# Mutating an antibody Fv against a putative homing endonuclease

The target was a putative homing endonuclease, or possibly one domain of it, from Candidatus Woesebacteria bacterium RBG_13_36_22. Its site combined helical surfaces with neighbouring loops and offered charged, aromatic and backbone groups.

Target sequence: MKIDRAKVYDKYGGHCAYCGVIITIKQMQVDHLWPLCLSYRLPEVNLNRSENLMPSCRKCNNHKHRMQLEMWRSELALQVTRLRKNTQFDRALRFGQVKITECRIVFYFESVIGV

Starting Fv: VH: EVQLVQSGAEVKKPGASVKVSCKASGYTFTNNNIYWVRQAPGQGLEWIGEIHENLGNTNFNEKFKSRATLTVDTSTSTAYLELSSLRSEDTAVYYCARFVEYQYWGQGTLVTVSS VL: DIQMTQSPSSLSASVGDRVTITCKASQNVNVVVAWFQQKPGKAPKGLIRSADTLLSGVPSRFSGSGSGTDFTLTISSLQPEDFATYYCQQRLNRLWTFGQGTKVEIK

The predicted pose of the binder on its target:
Amino acid sequence: MKIDRAKVYDKYGGHCAYCGVIITIKQMQVDHLWPLCLSYRLPEVNLNRSENLMPSCRKCNNHKHRMQLEMWRSELALQVTRLRKNTQFDRALRFGQVKITECRIVFYFESVIGV
Amino acid sequence: EVQLVQSGAEVKKPGASVKVSCKASGYTFTNNNIYWVRQAPGQGLEWIGEIHENLGNTNFNEKFKSRATLTVDTSTSTAYLELSSLRSEDTAVYYCARFVEYQYWGQGTLVTVSS
Amino acid sequence: DIQMTQSPSSLSASVGDRVTITCKASQNVNVVVAWFQQKPGKAPKGLIRSADTLLSGVPSRFSGSGSGTDFTLTISSLQPEDFATYYCQQRLNRLWTFGQGTKVEIK
Repeated sequence: MKIDRAKVYDKYGGHCAYCGVIITIKQMQVDHLWPLCLSYRLPEVNLNRSENLMPSCRKCNNHKHRMQLEMWRSELALQVTRLRKNTQFDRALRFGQVKITECRIVFYFESVIGV
Repeated sequence: EVQLVQSGAEVKKPGASVKVSCKASGYTFTNNNIYWVRQAPGQGLEWIGEIHENLGNTNFNEKFKSRATLTVDTSTSTAYLELSSLRSEDTAVYYCARFVEYQYWGQGTLVTVSS
Repeated sequence: DIQMTQSPSSLSASVGDRVTITCKASQNVNVVVAWFQQKPGKAPKGLIRSADTLLSGVPSRFSGSGSGTDFTLTISSLQPEDFATYYCQQRLNRLWTFGQGTKVEIK
């Protein structure tokens, strides 16, 4: 089944579905919200449907890779905890060069109410 | 629930600058984008630019790039448009909008430029 | 820049009429076109994205079609609340442009 890149691109107006940064259609990666590698477990679901196709920047696509969304959210939520083990980052915190904001990981596409 | 509230009307002389604010209510700035659009009296819509709510990445209509500055203050969830070297043709209602399907618009800010 | 040219500039129609508004792009914009409605004294409201995809909360009497350079917004049965100005917008090149608008007046 053919993926319409232009329709995927415009789904969020040329923005990454996850982090909201502006992308061009050439830069866009088409990400499967529910990964294709799980298709054998979900034979009744067409994973190439538009609902499952997300425009993504390369950075988000590379990090999410083949993770399910909630698994990836959990990984993102741990990043600051991991950074605090780095001596340079910890020093930046101690001297006020960096502030940590505690927040729930919310993807760009999730901030759209009623869509 | 979700609301964008803009600063009040401004009257400016040619050559001055104006700074319009756009404050989010009912949500906190994250990975969405704030768009700026203007409409001169009796005229159509003109896109000015956009800014990422958290990262501050911008994208401008080339017409405005040399005179327009977009900023965000994440601590107050407020976006700002500053337009310098004002001319009478800059007289317009200035709107901010949260991207995604343009369903959340500010009420508009009338900027009048007259000598 | 990609210019978006709408026609007609204005039209008058009766409640229940089928109304068609067209938009031509100066270059191929694929399907990356949105449509907006603006009532007097109000901020614009999105109707359609990707040429034919109806936005949430928009009545089904609105529809869009087209690709490449020619795009159409159709209101199948005009209602009194549809009195407004309609704009198309292309979004392909990150330098987004609006059409000049089409004013729909109810007789």

Numbering runs sequentially along each chain, without an antibody scheme. All structures and binding effects were computed from models of the complex, and none was measured. Each mutant was built on, and compared with, the best design so far, called the working design.

## Heavy-chain Y35W with light-chain S50A/D52K

Heavy-chain Y35 lay against target H15. Light-chain S50 hydrogen-bonded to target D10, and D52 formed a salt bridge with target K7. The mutant was predicted to bind far worse and could not be placed reliably. Alanine lacks the serine hydroxyl, and lysine would face another positive charge, so either could have contributed.

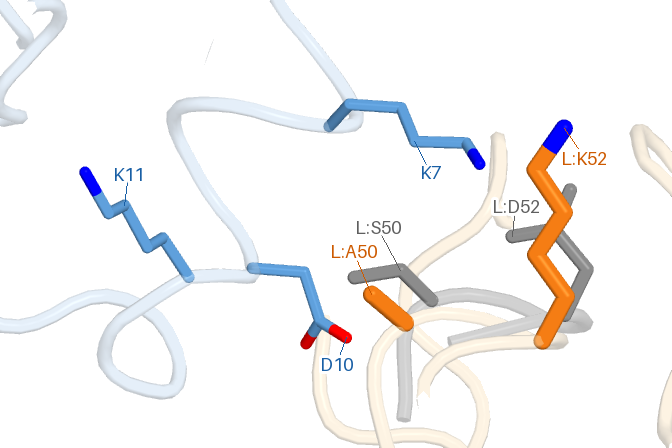
Light-chain S50A/D52K laid onto the earlier pose near target K7, D10 and K11, with old side chains gray, new ones orange and target residues blue. Throughout, dashed lines are the polar contacts of just the one model drawn; a bond that most other predictions lack is treated as absent in the text.

## Heavy-chain E50I/N59I

Both original residues touched target I22, and E50 also hydrogen-bonded to target H15. Predicted affinity was essentially unchanged, so neither mutation was kept. The isoleucines met I22, but the H15 bond and several contacts elsewhere disappeared. Hydrophobic packing may have offset those losses.

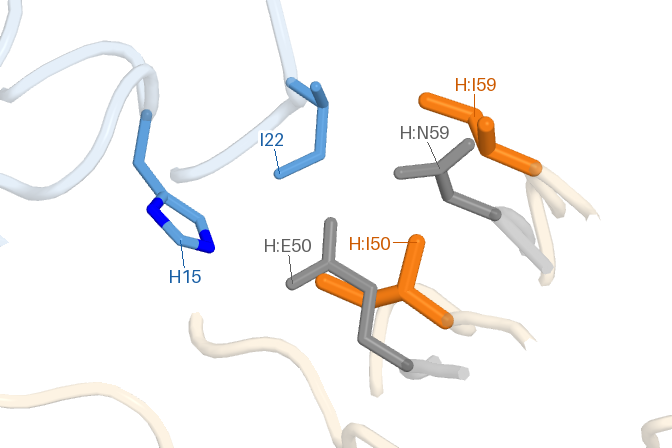
Heavy-chain E50I/N59I beside target H15 and I22.

## Heavy-chain N59H with light-chain S50R/D52F

Heavy-chain N59 rested on target I22, while light-chain S50 and D52 held target D10 and K7. The modelled interaction got weaker, with no dependable pose. Arginine might seem suited to D10, but it may have been too large here, and phenylalanine could not replace the salt bridge.

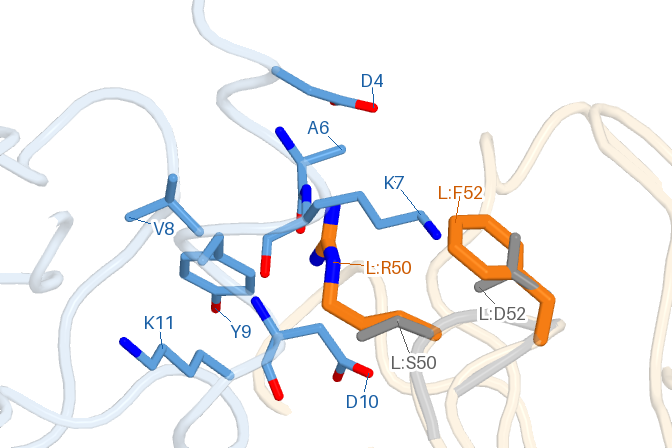
Light-chain S50R/D52F laid onto the earlier pose near target K7, D10 and K11.

## Heavy-chain N31E/V100D with light-chain S50H

Heavy-chain N31 hydrogen-bonded to the backbone of target Y18 and V106, V100 touched target Y108 and V112, and light-chain S50 bonded to target D10. The predicted effect was strongly negative, and the binding mode was unresolved. Glutamate cannot donate asparagine's hydrogen bonds, and aspartate would bring charge to a hydrophobic patch. Both were plausible costs, as was the bulkier histidine.

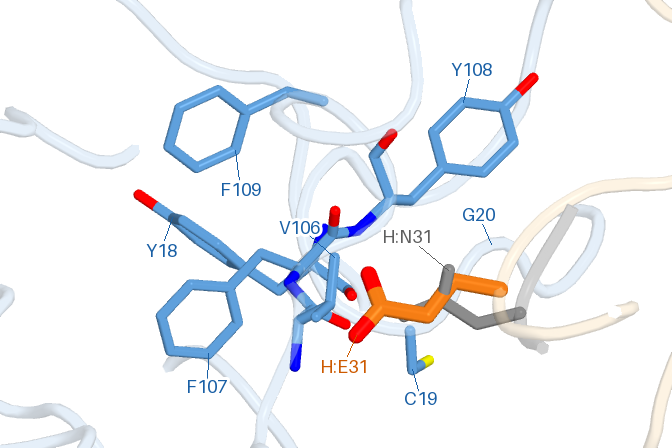
Heavy-chain N31E laid onto the earlier pose near target Y18, V106 and Y108.

## Heavy-chain T58D with light-chain N30E/D52P

Heavy-chain T58 grazed target I22, light-chain N30 touched target A6, and light-chain D52 paired with target K7. This mutant was far inferior by the score, and its placement was uncertain. Proline removed K7's charged partner and may have distorted the loop, though the new acids could share the blame.

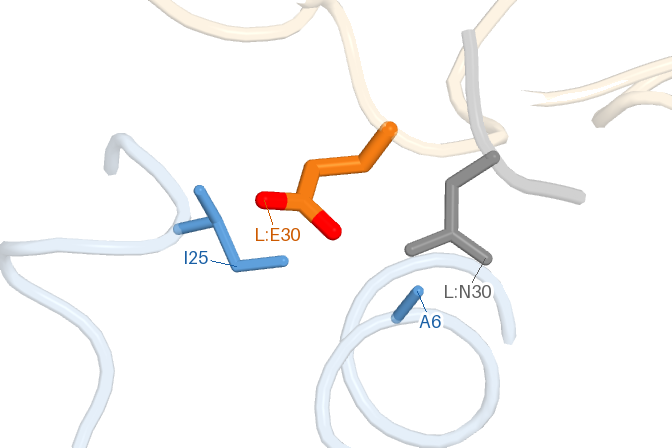
Light-chain N30E with target A6 and I25.

## Heavy-chain E53V/N54R/F99I

E53 and N54 had no persistent target contacts, whereas F99 lay against target Y12, G13 and H15. The modelled interaction stayed about as strong, and the working design stood. R54 and I99 only brushed the target, while heavy-chain N31 traded its backbone partners for target S111. The aromatic ring at 99 appeared dispensable.

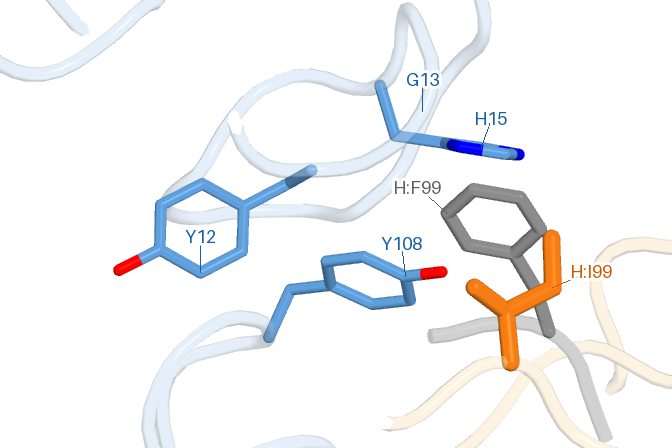
Heavy-chain F99I among target Y12, G13, H15 and Y108.

## Heavy-chain N32T/N33H with light-chain N30I

Heavy-chain N32 touched target Y108 and hydrogen-bonded to S111, while N33 bonded to the backbone of target G20. Light-chain N30 sat on target A6. Predicted affinity was higher, and this became the working design.

T32 packed against target S111 and V112, H33 both contacted and hydrogen-bonded to target Y108, and I30 reached target I3 as well as A6. Histidine offers a ring and polar atoms together, which probably suited the tyrosine, although its contribution was not isolated.

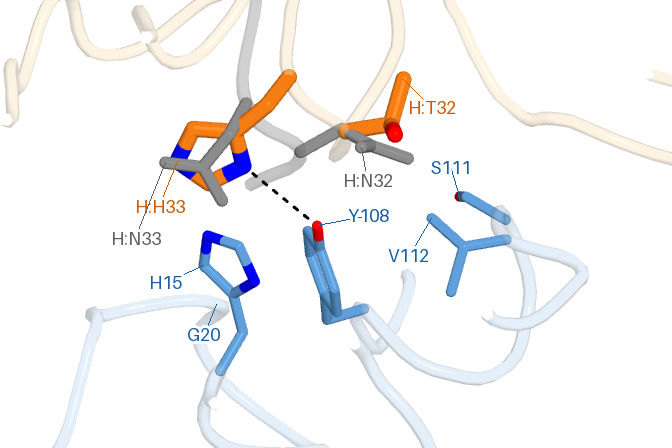
Heavy-chain N32T/N33H with target G20, Y108, S111 and V112.

## Light-chain R49L/L92H/R94W

In the working design, R49 touched target V115, L92 met target I25, and R94 lay along target I22. The mutant was predicted to bind much worse, and no convincing complex emerged. Rigid rings may have fitted poorly where leucine and flexible arginine had been, but the cause remained unclear.

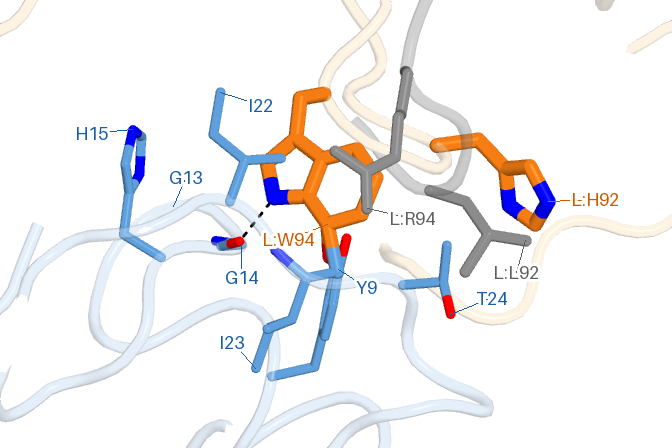
Light-chain L92H/R94W near target Y9, H15 and I22.

## Heavy-chain N31F/Y102R with light-chain R91N

Heavy-chain N31 bonded to the backbone of target V106, and Y102 skimmed target I113. Light-chain R91 formed a salt bridge with target D10 and bonded to the V115 backbone. Predicted affinity fell sharply, leaving no trustworthy pose. Phenylalanine has no side-chain donor, and asparagine lacks arginine's reach and charge, so polar anchors on both chains were probably lost.

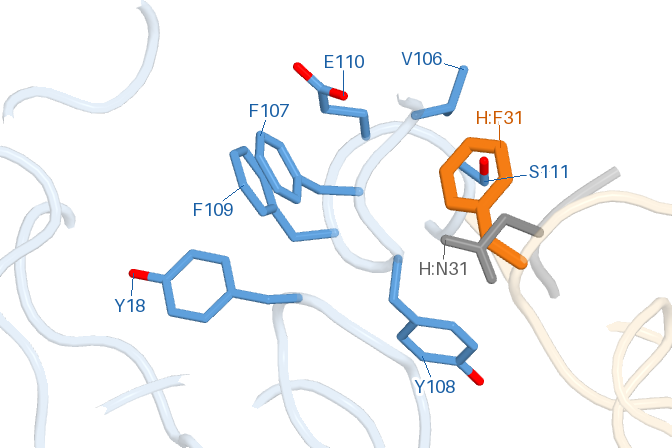
Heavy-chain N31F laid onto the earlier pose near target V106, Y108 and S111.

## Heavy-chain H52F/N54R

Neither H52 nor N54 made a consistent target contact at this stage. The mutant was superior by the score, and both mutations were carried forward.

F52 packed against target C19, G20 and Y108, and R54 hydrogen-bonded to the C19 backbone. Glycine leaves room for a ring to approach closely, and arginine can reach a distant carbonyl. N54R had appeared earlier in a neutral mutant, so any benefit may have depended on its neighbours.

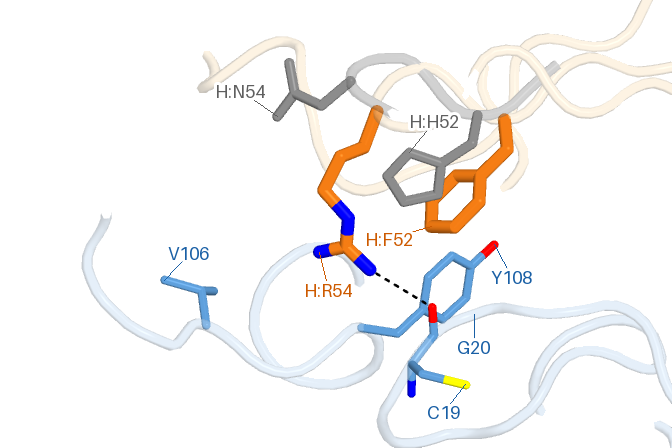
Heavy-chain H52F/N54R with target C19, G20 and Y108.

## Light-chain I30M/S50R

I30 touched target A6, and S50 hydrogen-bonded to target D10 through both backbone and side chain. The modelled interaction became much weaker, with no settled pose. Arginine at 50 had now featured in two poorer mutants, suggesting that a compact hydrogen-bonding group mattered more there than complementary charge. Methionine's share was unknown.

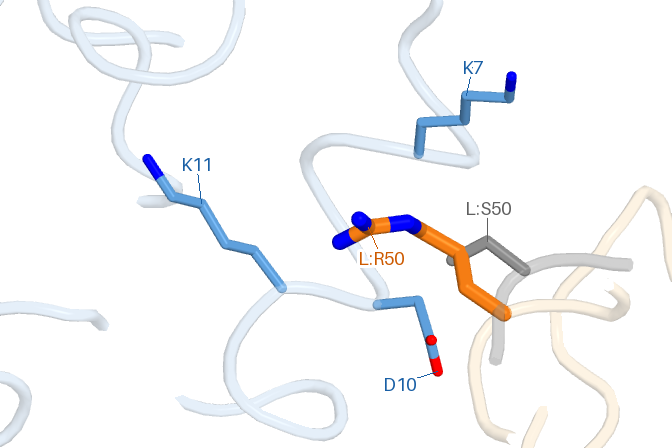
Light-chain S50R near target K7, D10 and K11.

## Light-chain R49E/W96Q

R49 now made only glancing contact with target K7, D10 and K11, as did W96 with target G13. The predicted effect was negative. E49 sat close to the like charge of D10, and Q96 had no lasting contact. Repulsion was a likely cause, though tryptophan may also have supported the neighbouring loops.

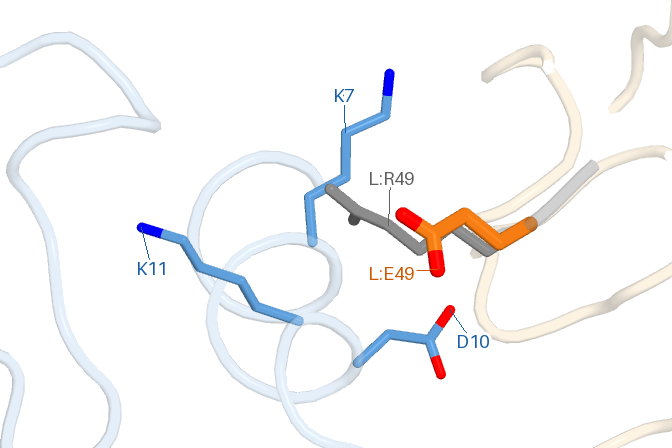
Light-chain R49E near target K7, D10 and K11.

## Heavy-chain H33Y with light-chain S50G

Heavy-chain H33 packed against and hydrogen-bonded to target H15 and Y108, while light-chain S50 held target D10. Predicted affinity was far lower.

Y33 still touched both rings but bonded to the target G20 backbone instead, and heavy-chain F52 lost contact with G20. G50 bonded to target K7 and D10 through its backbone alone. The larger ring may have displaced F52, and the missing serine hydroxyl probably cost something too.

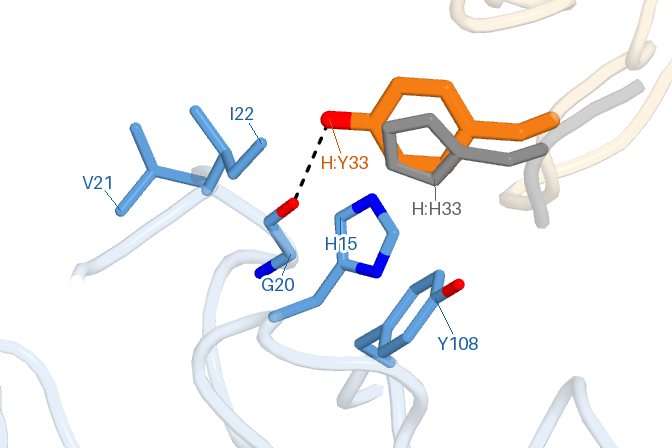
Heavy-chain H33Y with target H15, G20 and Y108.

## Heavy-chain L55N/E101P with light-chain L95P

None of the three original residues contacted the target consistently. The mutant was predicted to bind better and became the working design.

Of the new residues, only P101 even grazed the target, at V112 and I113. Elsewhere, light-chain S50 gained packing with target K7, L92 with target Y9, and R94 a hydrogen bond to target H15. The prolines may have steadied the third binding loop of each chain, but direct contacts did not explain the gain.

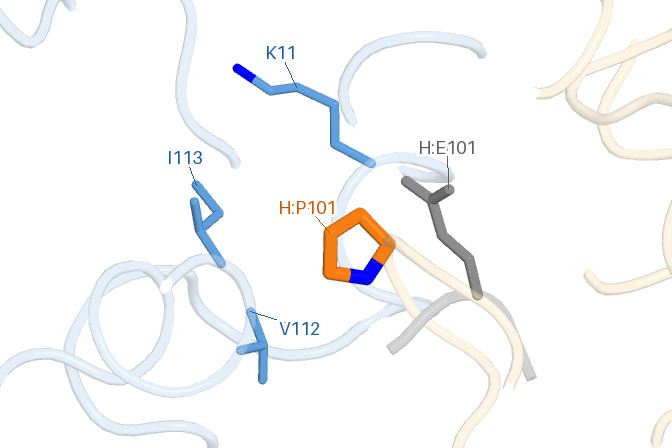
Heavy-chain E101P near target K11, V112 and I113.

## Light-chain I30N/N93D

I30 rested on target A6, and N93 had no regular partner. By the score the mutant was about level, and it was not retained. The restored asparagine still touched A6, while D93 stayed out of contact, suggesting that position 30 did not need a hydrophobic side chain.

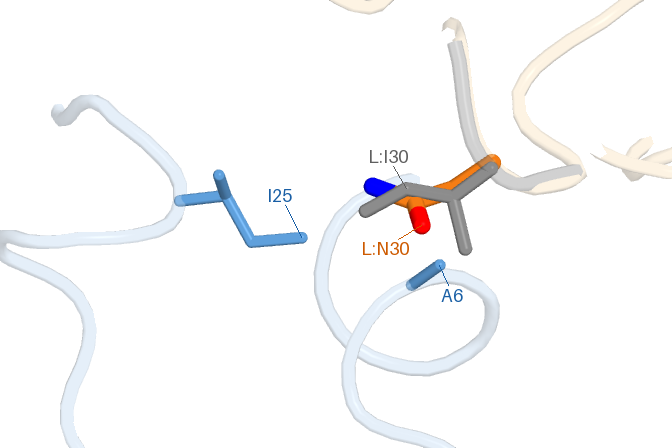
Light-chain I30N with target A6 and I25.

## Heavy-chain N31Y/F52T with light-chain I30V

Heavy-chain N31 hydrogen-bonded to target S111 and the backbone of V106 and F107, and F52 covered target G20 and Y108. Light-chain I30 touched target A6. The modelled interaction got weaker.

Y31 packed against V106 and S111 but lost the bonds to the target backbone, and T52 fell out of contact. V30 kept A6 and added target I3, so the heavy-chain mutations were the likelier cause.

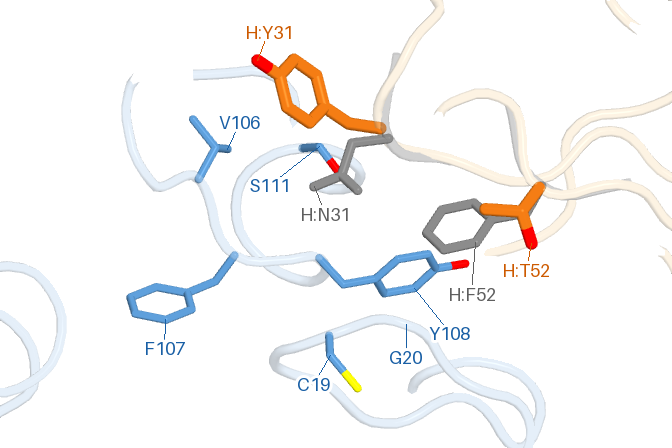
Heavy-chain N31Y/F52T with target G20, V106, F107, Y108 and S111.

## Heavy-chain F99I with light-chain I30N

Heavy-chain F99 no longer had a stable target contact, and light-chain I30 lay on target A6. The predicted effect was neutral, leaving the working design in place. I99 likewise stayed clear of the target and N30 kept A6, consistent with the earlier tolerance of both substitutions.

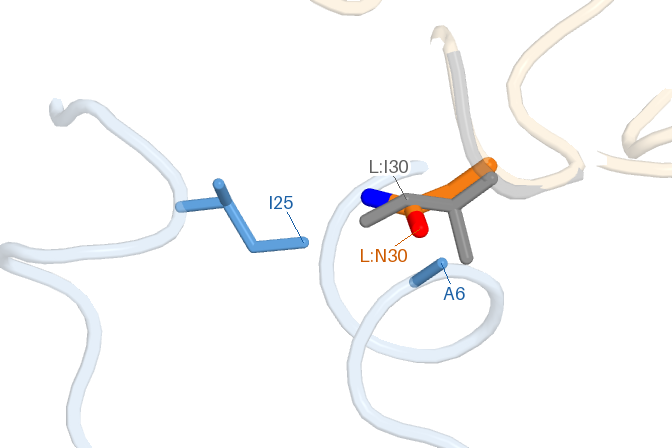
Light-chain I30N beside target A6 and I25.

## Heavy-chain N31R with light-chain V31A/R91P

Heavy-chain N31 bonded to target V106, F107 and S111. Light-chain V31 touched target K7, and R91 now only brushed target Y9 and D10. The mutant was predicted to bind far worse and had no reliable orientation. Arginine may have been too long for asparagine's close bonds, while alanine offered less packing and proline could have reshaped its loop.

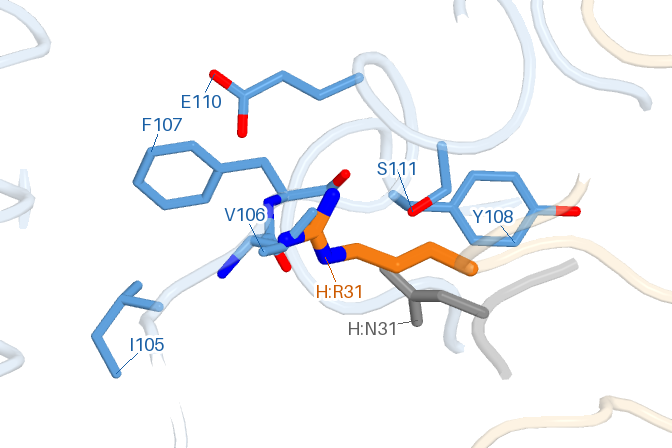
Heavy-chain N31R laid onto the earlier pose near target V106, F107 and S111.

## The resulting design and what the target wants

The best design carried heavy-chain N32T/N33H/H52F/N54R/L55N/E101P and light-chain N30I/L95P. It was predicted to bind far better than the starting Fv, with a confidently modelled interface.

Final Fv: VH: EVQLVQSGAEVKKPGASVKVSCKASGYTFTNTHIYWVRQAPGQGLEWIGEIFERNGNTNFNEKFKSRATLTVDTSTSTAYLELSSLRSEDTAVYYCARFVPYQYWGQGTLVTVSS VL: DIQMTQSPSSLSASVGDRVTITCKASQNVIVVVAWFQQKPGKAPKGLIRSADTLLSGVPSRFSGSGSGTDFTLTISSLQPEDFATYYCQQRLNRPWTFGQGTKVEIK

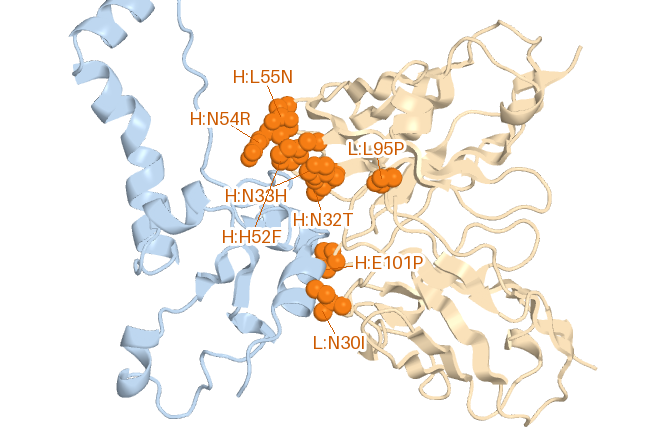
The whole final complex, with the target pale blue, the binder pale orange and side chains that differ from the start as orange spheres.

On the heavy chain, the predictions favored a compact amide at 31 for the target V106 and F107 backbone, threonine at 32 against target S111 and V112, and histidine at 33 between target H15 and Y108. They also favored an aromatic ring at 52 over target G20 and Y108, and a long donor at 54 for the target C19 backbone.

On the light chain, they favored serine at 50 for target D10 and an acid at 52 for target K7, with L92 against target Y9 and I25 and R94 reaching target G13 and H15. Prolines at heavy-chain 101 and light-chain 95 may have helped indirectly. Heavy-chain 99 accepted phenylalanine or isoleucine, and light-chain 30 isoleucine or asparagine.

The predictions argued against acid near target D10 and against replacing heavy-chain N31 or light-chain S50, D52 or R91. Every mutant that changed one of these was predicted to bind worse, although always in combination with other mutations.